# Mutating a minibinder against a TetR-type protein

The starting design is a helical, 66-residue minibinder with no reliably predicted position on its target, an HTH tetR-type domain-containing protein. Nothing here was measured: structures and outcomes alike are computed predictions.

Target sequence: MRLLDEGGLRALTLRSVAQQVGVAPASLYSRVESVDDLFDLALDTALADDPVMSESIRNADLSALMHAFFAHLTTHRWAGQVIGMRAPRGPAYLALSERMCVLLEQAGTPDPLGTAYRLSNLVIGASLTAPMAPDEKRVAIDPDQAPTYARLHATHHVSPREILSDGLTALLS

Starting binder: SEELLREIESEEFDEAIESGEDDDEVERILLEAYFEFRAEGDPELVELAKRKYSVFYKAVKERAAQ

Folding the sequences together gives this model.
């Protein structure tokens, strides 16, 4: 897991995924016919091995589930990129998607699948930009080029988790 | 990425896949090509990289069965 988290997508090799799954590389040769198979296996294993994700899929409300997914994607930076490349169909990702749809339908959401996509997009985007928050606070904005942005930036506290929470509230209201 | 394309299409690269002498380096090159071609948005190049990847996996599988 640590090699994939530090190396990003370019670290997703047969050997590194076999290490993540806890098997010899030879055990994967018959299971992996394409690079897409390898990425699906890596993503699904990481999701299945995340105890906070597993607990949240079973028992959390939607907001807590989305925060667990956000935490997962900030830990496994390559995972959000894999989701962006293709629709995942492994059992763990399907369980997450199913739980979201169930919770949205139970809440009477008019377009539960569309809302599930919007929530996923928000969480993936938030996980991508969260590491940049310290640079966003530190790097000055040229007020001659962006006077409004510079003014708002000067007094705004950038908190990725709070921004996510506010976004989830807006989408679910 | 023209250089990556030239490399993965070369006879030398095909020989490296079949020999198994440096599988880790071959796979790293294939991963690099796959992601560069996806970033360029060229589906023909992406399919080429995927095909080379599949040939690589088959060769590794066959050598492991020896």

All mutations are in the binder. Each design is built from, and compared with, the best one so far, called the parent.

## E27I + E32P

Does E27I + E32P compromise binding relative to the parent?

Result: Yes, predicted binding falls. Both mutations remove negative charges from helix 3. Proline may disturb that helix, but neither design docks clearly enough for contacts to supply an explanation.

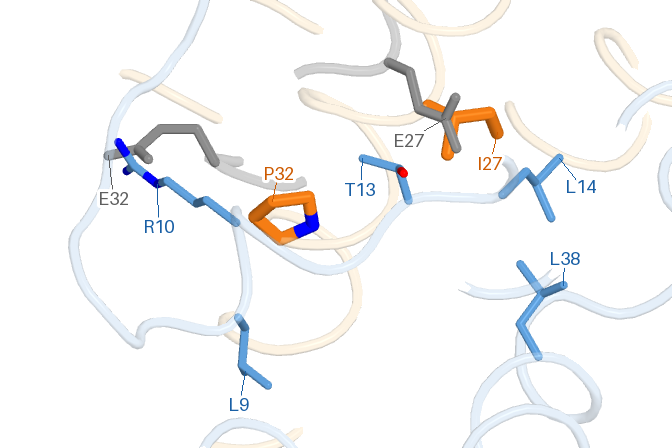
E27I + E32P, with old side chains gray, new ones orange, and target L9, R10, T13 and L14 blue. Dashes in these pictures mark polar contacts in a single prediction; the discussion ignores those that don't recur across predictions.

## E27Y + K50H

Should I expect E27Y + K50H to boost binding?

Result: No, expect a decline. Rings replace flexible, charged side chains in helices 3 and 4. The binder's placement stays uncertain, leaving the cause open.

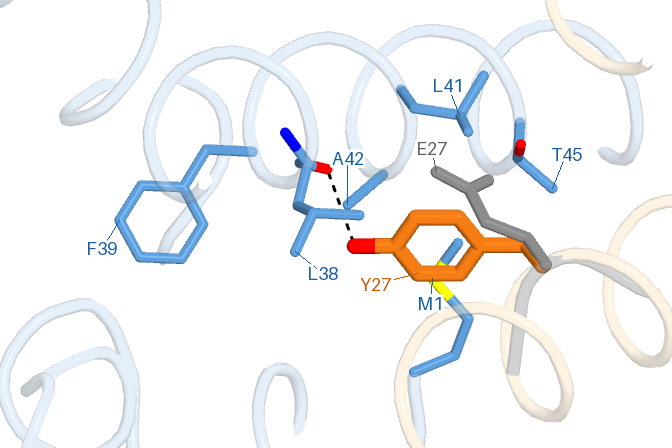
E27Y, with the parent overlaid on the new pose, and target L38, F39 and A42.

## L31Y + F35W

Is L31Y + F35W expected to keep, gain or lose binding?

Result: It is likely to stay about level, so the parent is retained. Larger aromatic side chains on helix 3 still yield no well-defined interface.

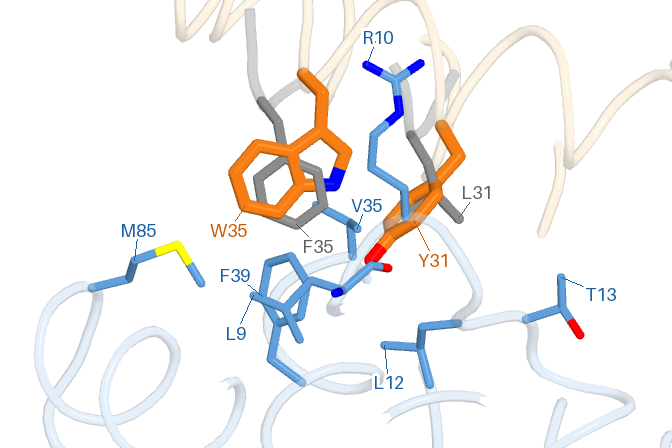
L31Y + F35W with target L9, R10, F39 and M85.

## E27R + Y57M

What verdict would you give E27R + Y57M?

Result: Unfavorable; predicted binding goes down. Helix 3 has a charge reversed and helix 4 loses an aromatic ring, but there are no dependable contacts to interpret.

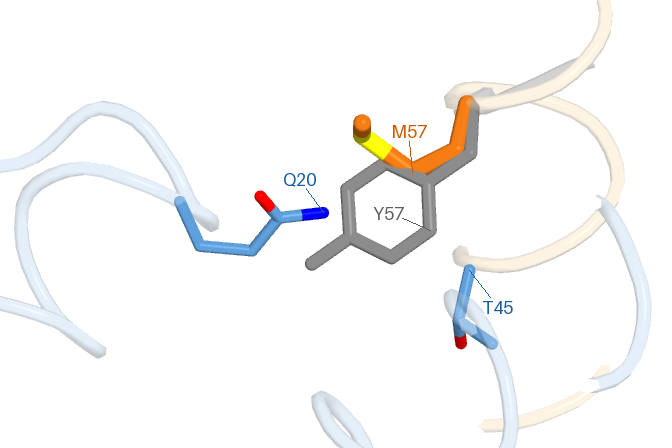
Y57M, with the parent overlaid on the new pose, and target Q20 and T45.

## E27V + K61L

Is it true, as a colleague thinks, that E27V + K61L binds more poorly than the parent?

Result: Yes, the prediction agrees. Hydrophobic side chains replace charges in helices 3 and 4. With docking unresolved, the loss goes unexplained.

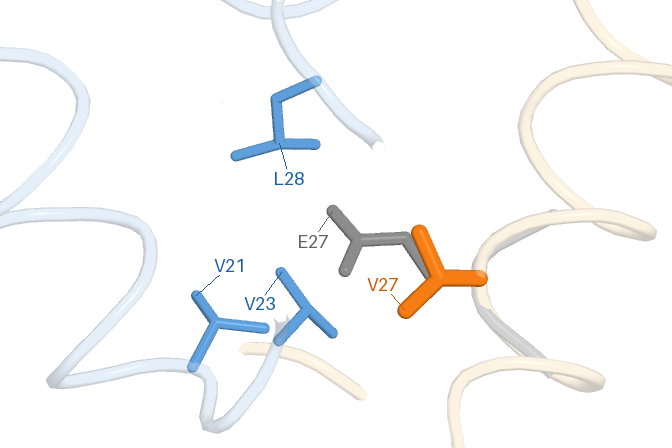
E27V, with the parent overlaid on the new pose, and target V21, V23 and L28.

## E32N + F35I

In short, what is the expected effect of E32N + F35I?

Result: It is expected to enhance binding greatly, and this design becomes the parent. The binder now has a well-defined position, with helices 3 and 4 against the target. On helix 3, N32 hydrogen-bonds to target R10, while I35 rests against target L9 and R10. The compact isoleucine may fit where phenylalanine could not, and the amide suits arginine's polar tip, but neither mutation can be credited alone.

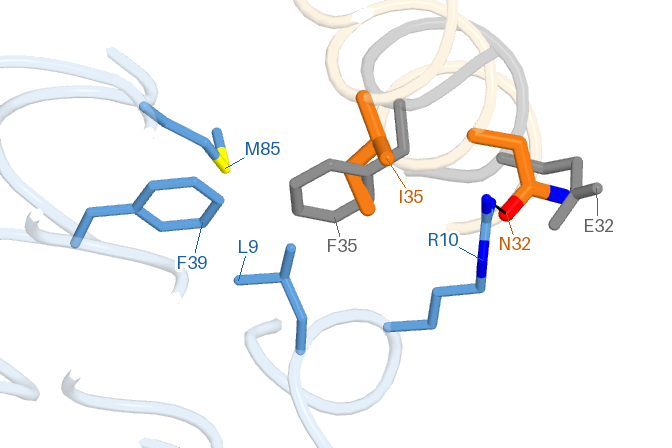
E32N + F35I with target L9, R10, F39 and M85.

## Y34K + Y57H

Does Y34K + Y57H compromise binding relative to the parent?

Result: Yes, predicted binding drops sharply. In the parent, Y34 on helix 3 lies against target V35, F39 and M85 and hydrogen-bonds to target D36. Y57 on helix 4 meets target L14, V32, S34 and V35. The variant has no clear placement, perhaps because lysine and the smaller histidine cover these largely hydrophobic patches poorly.

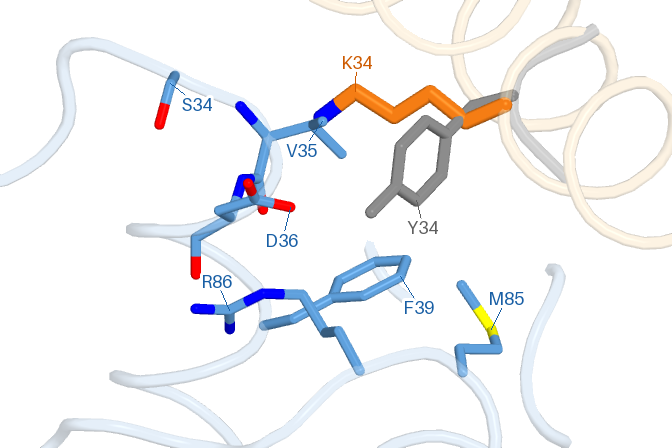
Y34K, overlaid on the parent's pose, with target V35, D36, F39 and M85.

## E27Y + Y53M

Should I expect E27Y + Y53M to boost binding?

Result: No, expect a steep decline. The parent's E27 sits against target T13 and L14 and hydrogen-bonds to the latter's backbone, while its Y53 touches target V35. After mutation, docking becomes uncertain. Tyrosine plausibly cannot reproduce the backbone bond, though Y53M may contribute.

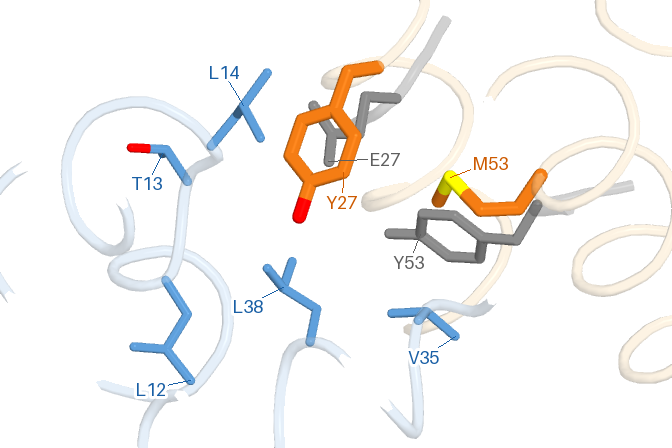
E27Y + Y53M with target T13, L14 and V35.

## E36F + R38K

Is E36F + R38K expected to keep, gain or lose binding?

Result: It is likely to lose binding. On helix 3, E36 forms a salt bridge with target R10, whereas F36 finds no lasting partner. K38 preserves R38's packing and backbone hydrogen bond with target M85, and avoids its closeness to positively charged target R86. The lost bridge probably outweighs any relief from repulsion.

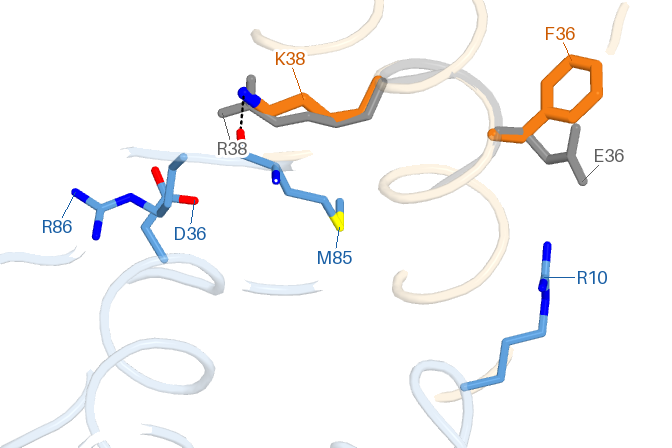
E36F + R38K with target R10, D36, M85 and R86.

## E36Q + A64S

What verdict would you give E36Q + A64S?

Result: Unfavorable; computed binding goes down. Neutral Q36 only grazes target R10, while S64 on helix 4 keeps alanine's contact with target Y29. Among other shifts, binder S54 loses a hydrogen bond to the target's E33 backbone, and binder Y57 gains one to its Y29 backbone. The charge at binder position 36 again seems useful, although it is not tested alone.

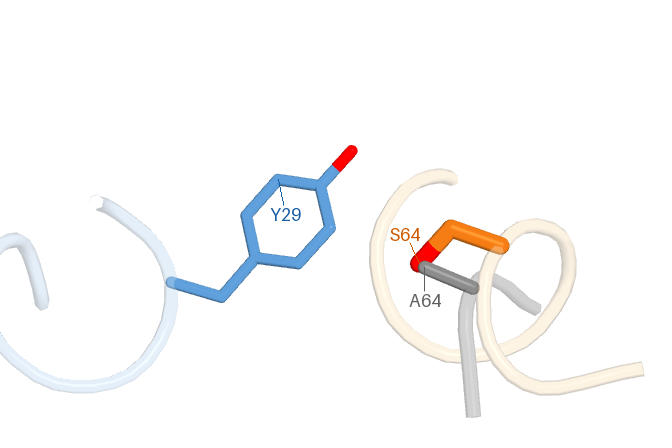
A64S with target Y29.

## L4Y + Y53L

Is it true, as a colleague thinks, that L4Y + Y53L binds more poorly than the parent?

Result: No, it is predicted to bind more strongly and becomes the parent. Position 4, on helix 1, makes no consistent target contact before or after. L53 on helix 4 touches target V35 as tyrosine did, suggesting that an aliphatic side chain suffices. Binder L31 shifts from target R10 to T13, and binder Y34 loses its hydrogen bond to target D36. These changes do not clearly explain the gain.

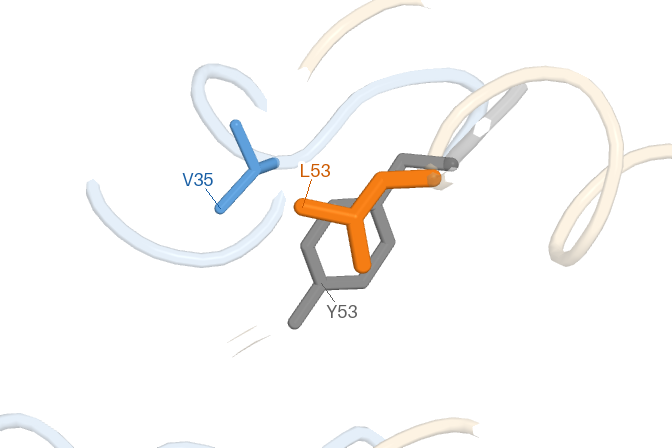
Y53L with target V35.

## R38A + K50S

In short, what is the expected effect of R38A + K50S?

Result: It is expected to enhance binding, and both mutations carry forward. A38 still touches target M85, without arginine's backbone hydrogen bond. S50 gives up lysine's salt bridge to target D36 and only brushes target V35. Meanwhile, binder L31 gains contact with target L38, and binder K61 forms a salt bridge with target E33. Shorter side chains may let the helices settle more favorably.

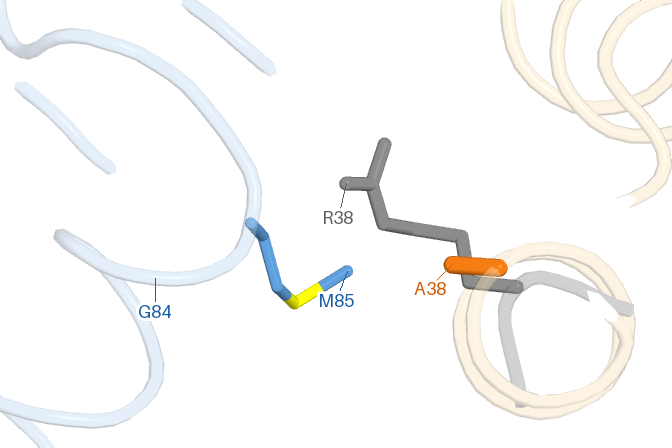
R38A with target G84 and M85.

## P43E + A64L

Does P43E + A64L compromise binding relative to the parent?

Result: Yes, modelled binding weakens. Neither residue at position 43, in helix 4, engages the target consistently. L64 keeps alanine's contact with target Y29 and also reaches target A26, while binder Y57 adds packing against target Y29. The added contacts do not account for the decline.

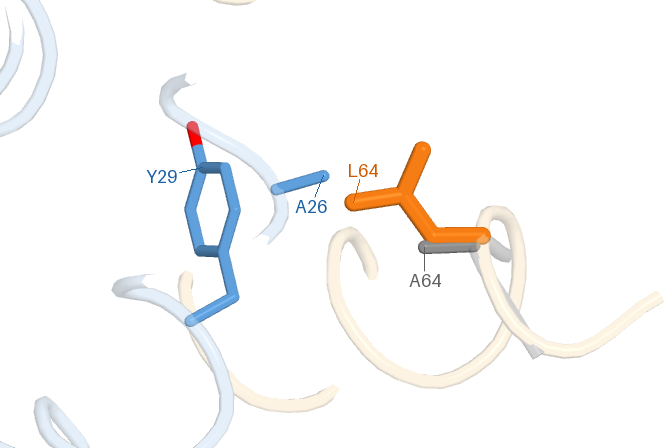
A64L with target A26 and Y29.

## Y34L + K61H

Should I expect Y34L + K61H to boost binding?

Result: No, expect a large decline. L34 still meets target V35, F39 and M85, though perhaps less fully than tyrosine. H61 stays against target Y29 and S30 but trades the salt bridge with target E33 for a hydrogen bond to the target's Y29 backbone. Binder L31 also leaves target L38, and binder S54 loses its bond to the target's E33 backbone. Either mutation could be responsible.

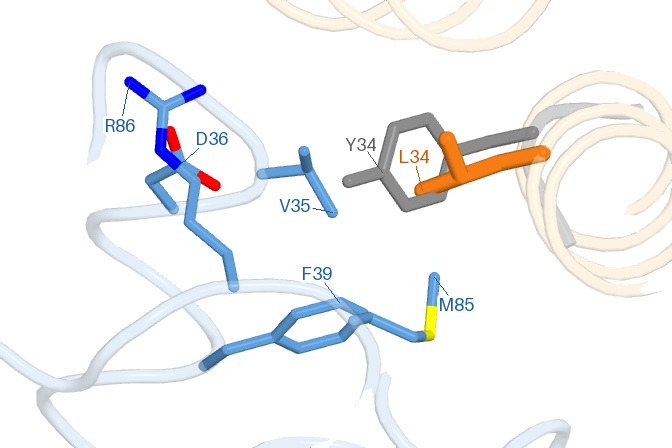
Y34L with target V35, F39 and M85.

## E27G + E36D

Is E27G + E36D expected to keep, gain or lose binding?

Result: It is likely to lose much of its binding, and its placement becomes unreliable. Glycine has no side chain to replace E27's hold on target T13 and L14, and may loosen helix 3. D36 keeps the negative charge but may be too short to bridge to target R10.

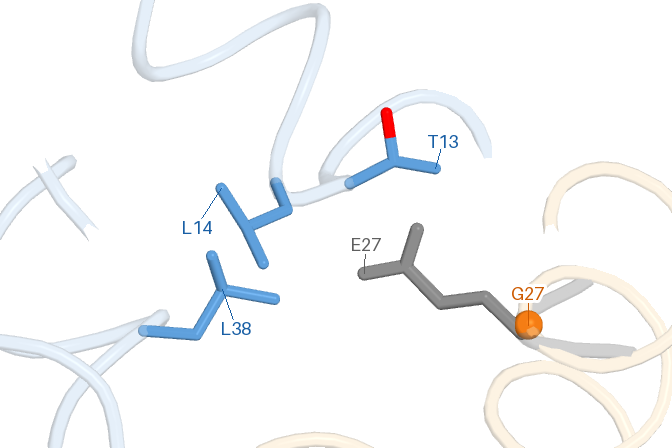
E27G, overlaid on the parent's pose, with target T13, L14 and L38.

## D24W + E27M

What verdict would you give D24W + E27M?

Result: Very unfavorable; predicted binding falls steeply, with no settled docking position. In the parent, D24 on helix 3 forms a salt bridge with target R15, and E27 bonds to the target's L14 backbone. Hydrophobic replacements presumably cannot satisfy these polar partners.

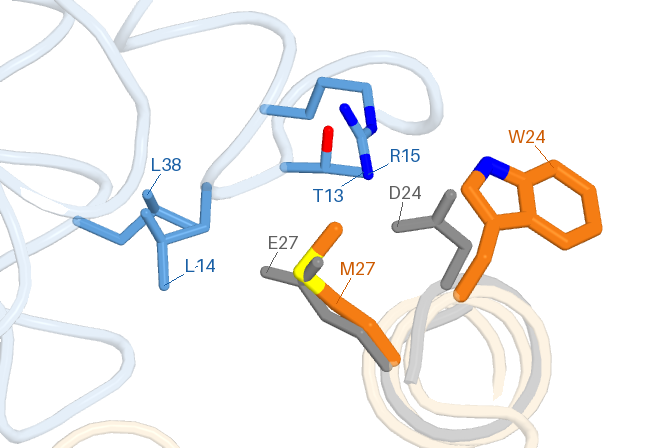
D24W + E27M, overlaid on the parent's pose, with target T13, L14 and R15.

## What this target wants

The best design carries L4Y + E32N + F35I + R38A + K50S + Y53L and is predicted to bind far better than the start.

Final binder: SEEYLREIESEEFDEAIESGEDDDEVERILLNAYIEFAAEGDPELVELASRKLSVFYKAVKERAAQ

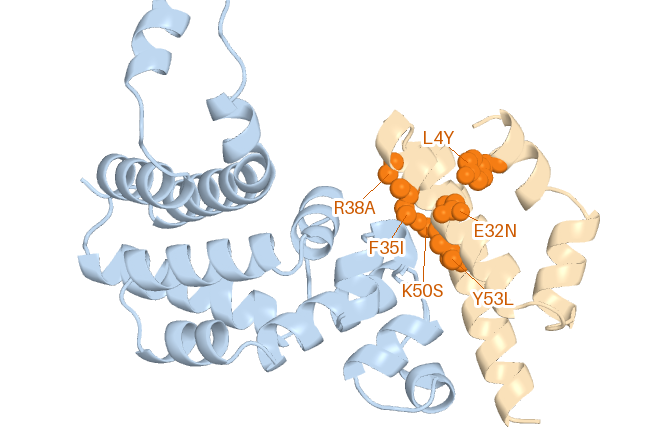
The final complex, with the target pale blue, the binder pale orange and mutated side chains as orange spheres.

The predictions favor an interface carried by binder helices 3 and 4, with hydrophobic packing supported by matched polar groups. On helix 3, they favor acidic D24 and E36 opposite target R15 and R10, and E27 at the target's L14 backbone. The amide N32 and branched I35 together suit the surface around target L9 and R10. Binder L31 covers target T13 and L38, while aromatic Y34 covers target V35, F39 and M85.

On helix 4, they favor aliphatic L53 against target V35, aromatic Y57 against target L14 and the V32–S34 loop, and compact V60 and A64 beside target Y29. Target E33 takes a backbone hydrogen bond from binder S54 and a salt bridge from binder K61. Small residues at binder positions 38 and 50 are favored as a pair.

The predictions argue against replacing the binder's acids at 24, 27 and 36, its tyrosines at 34 and 57, or its lysine at 61, though each warning rests on paired mutations. They also discourage adding bulk merely to gain contacts.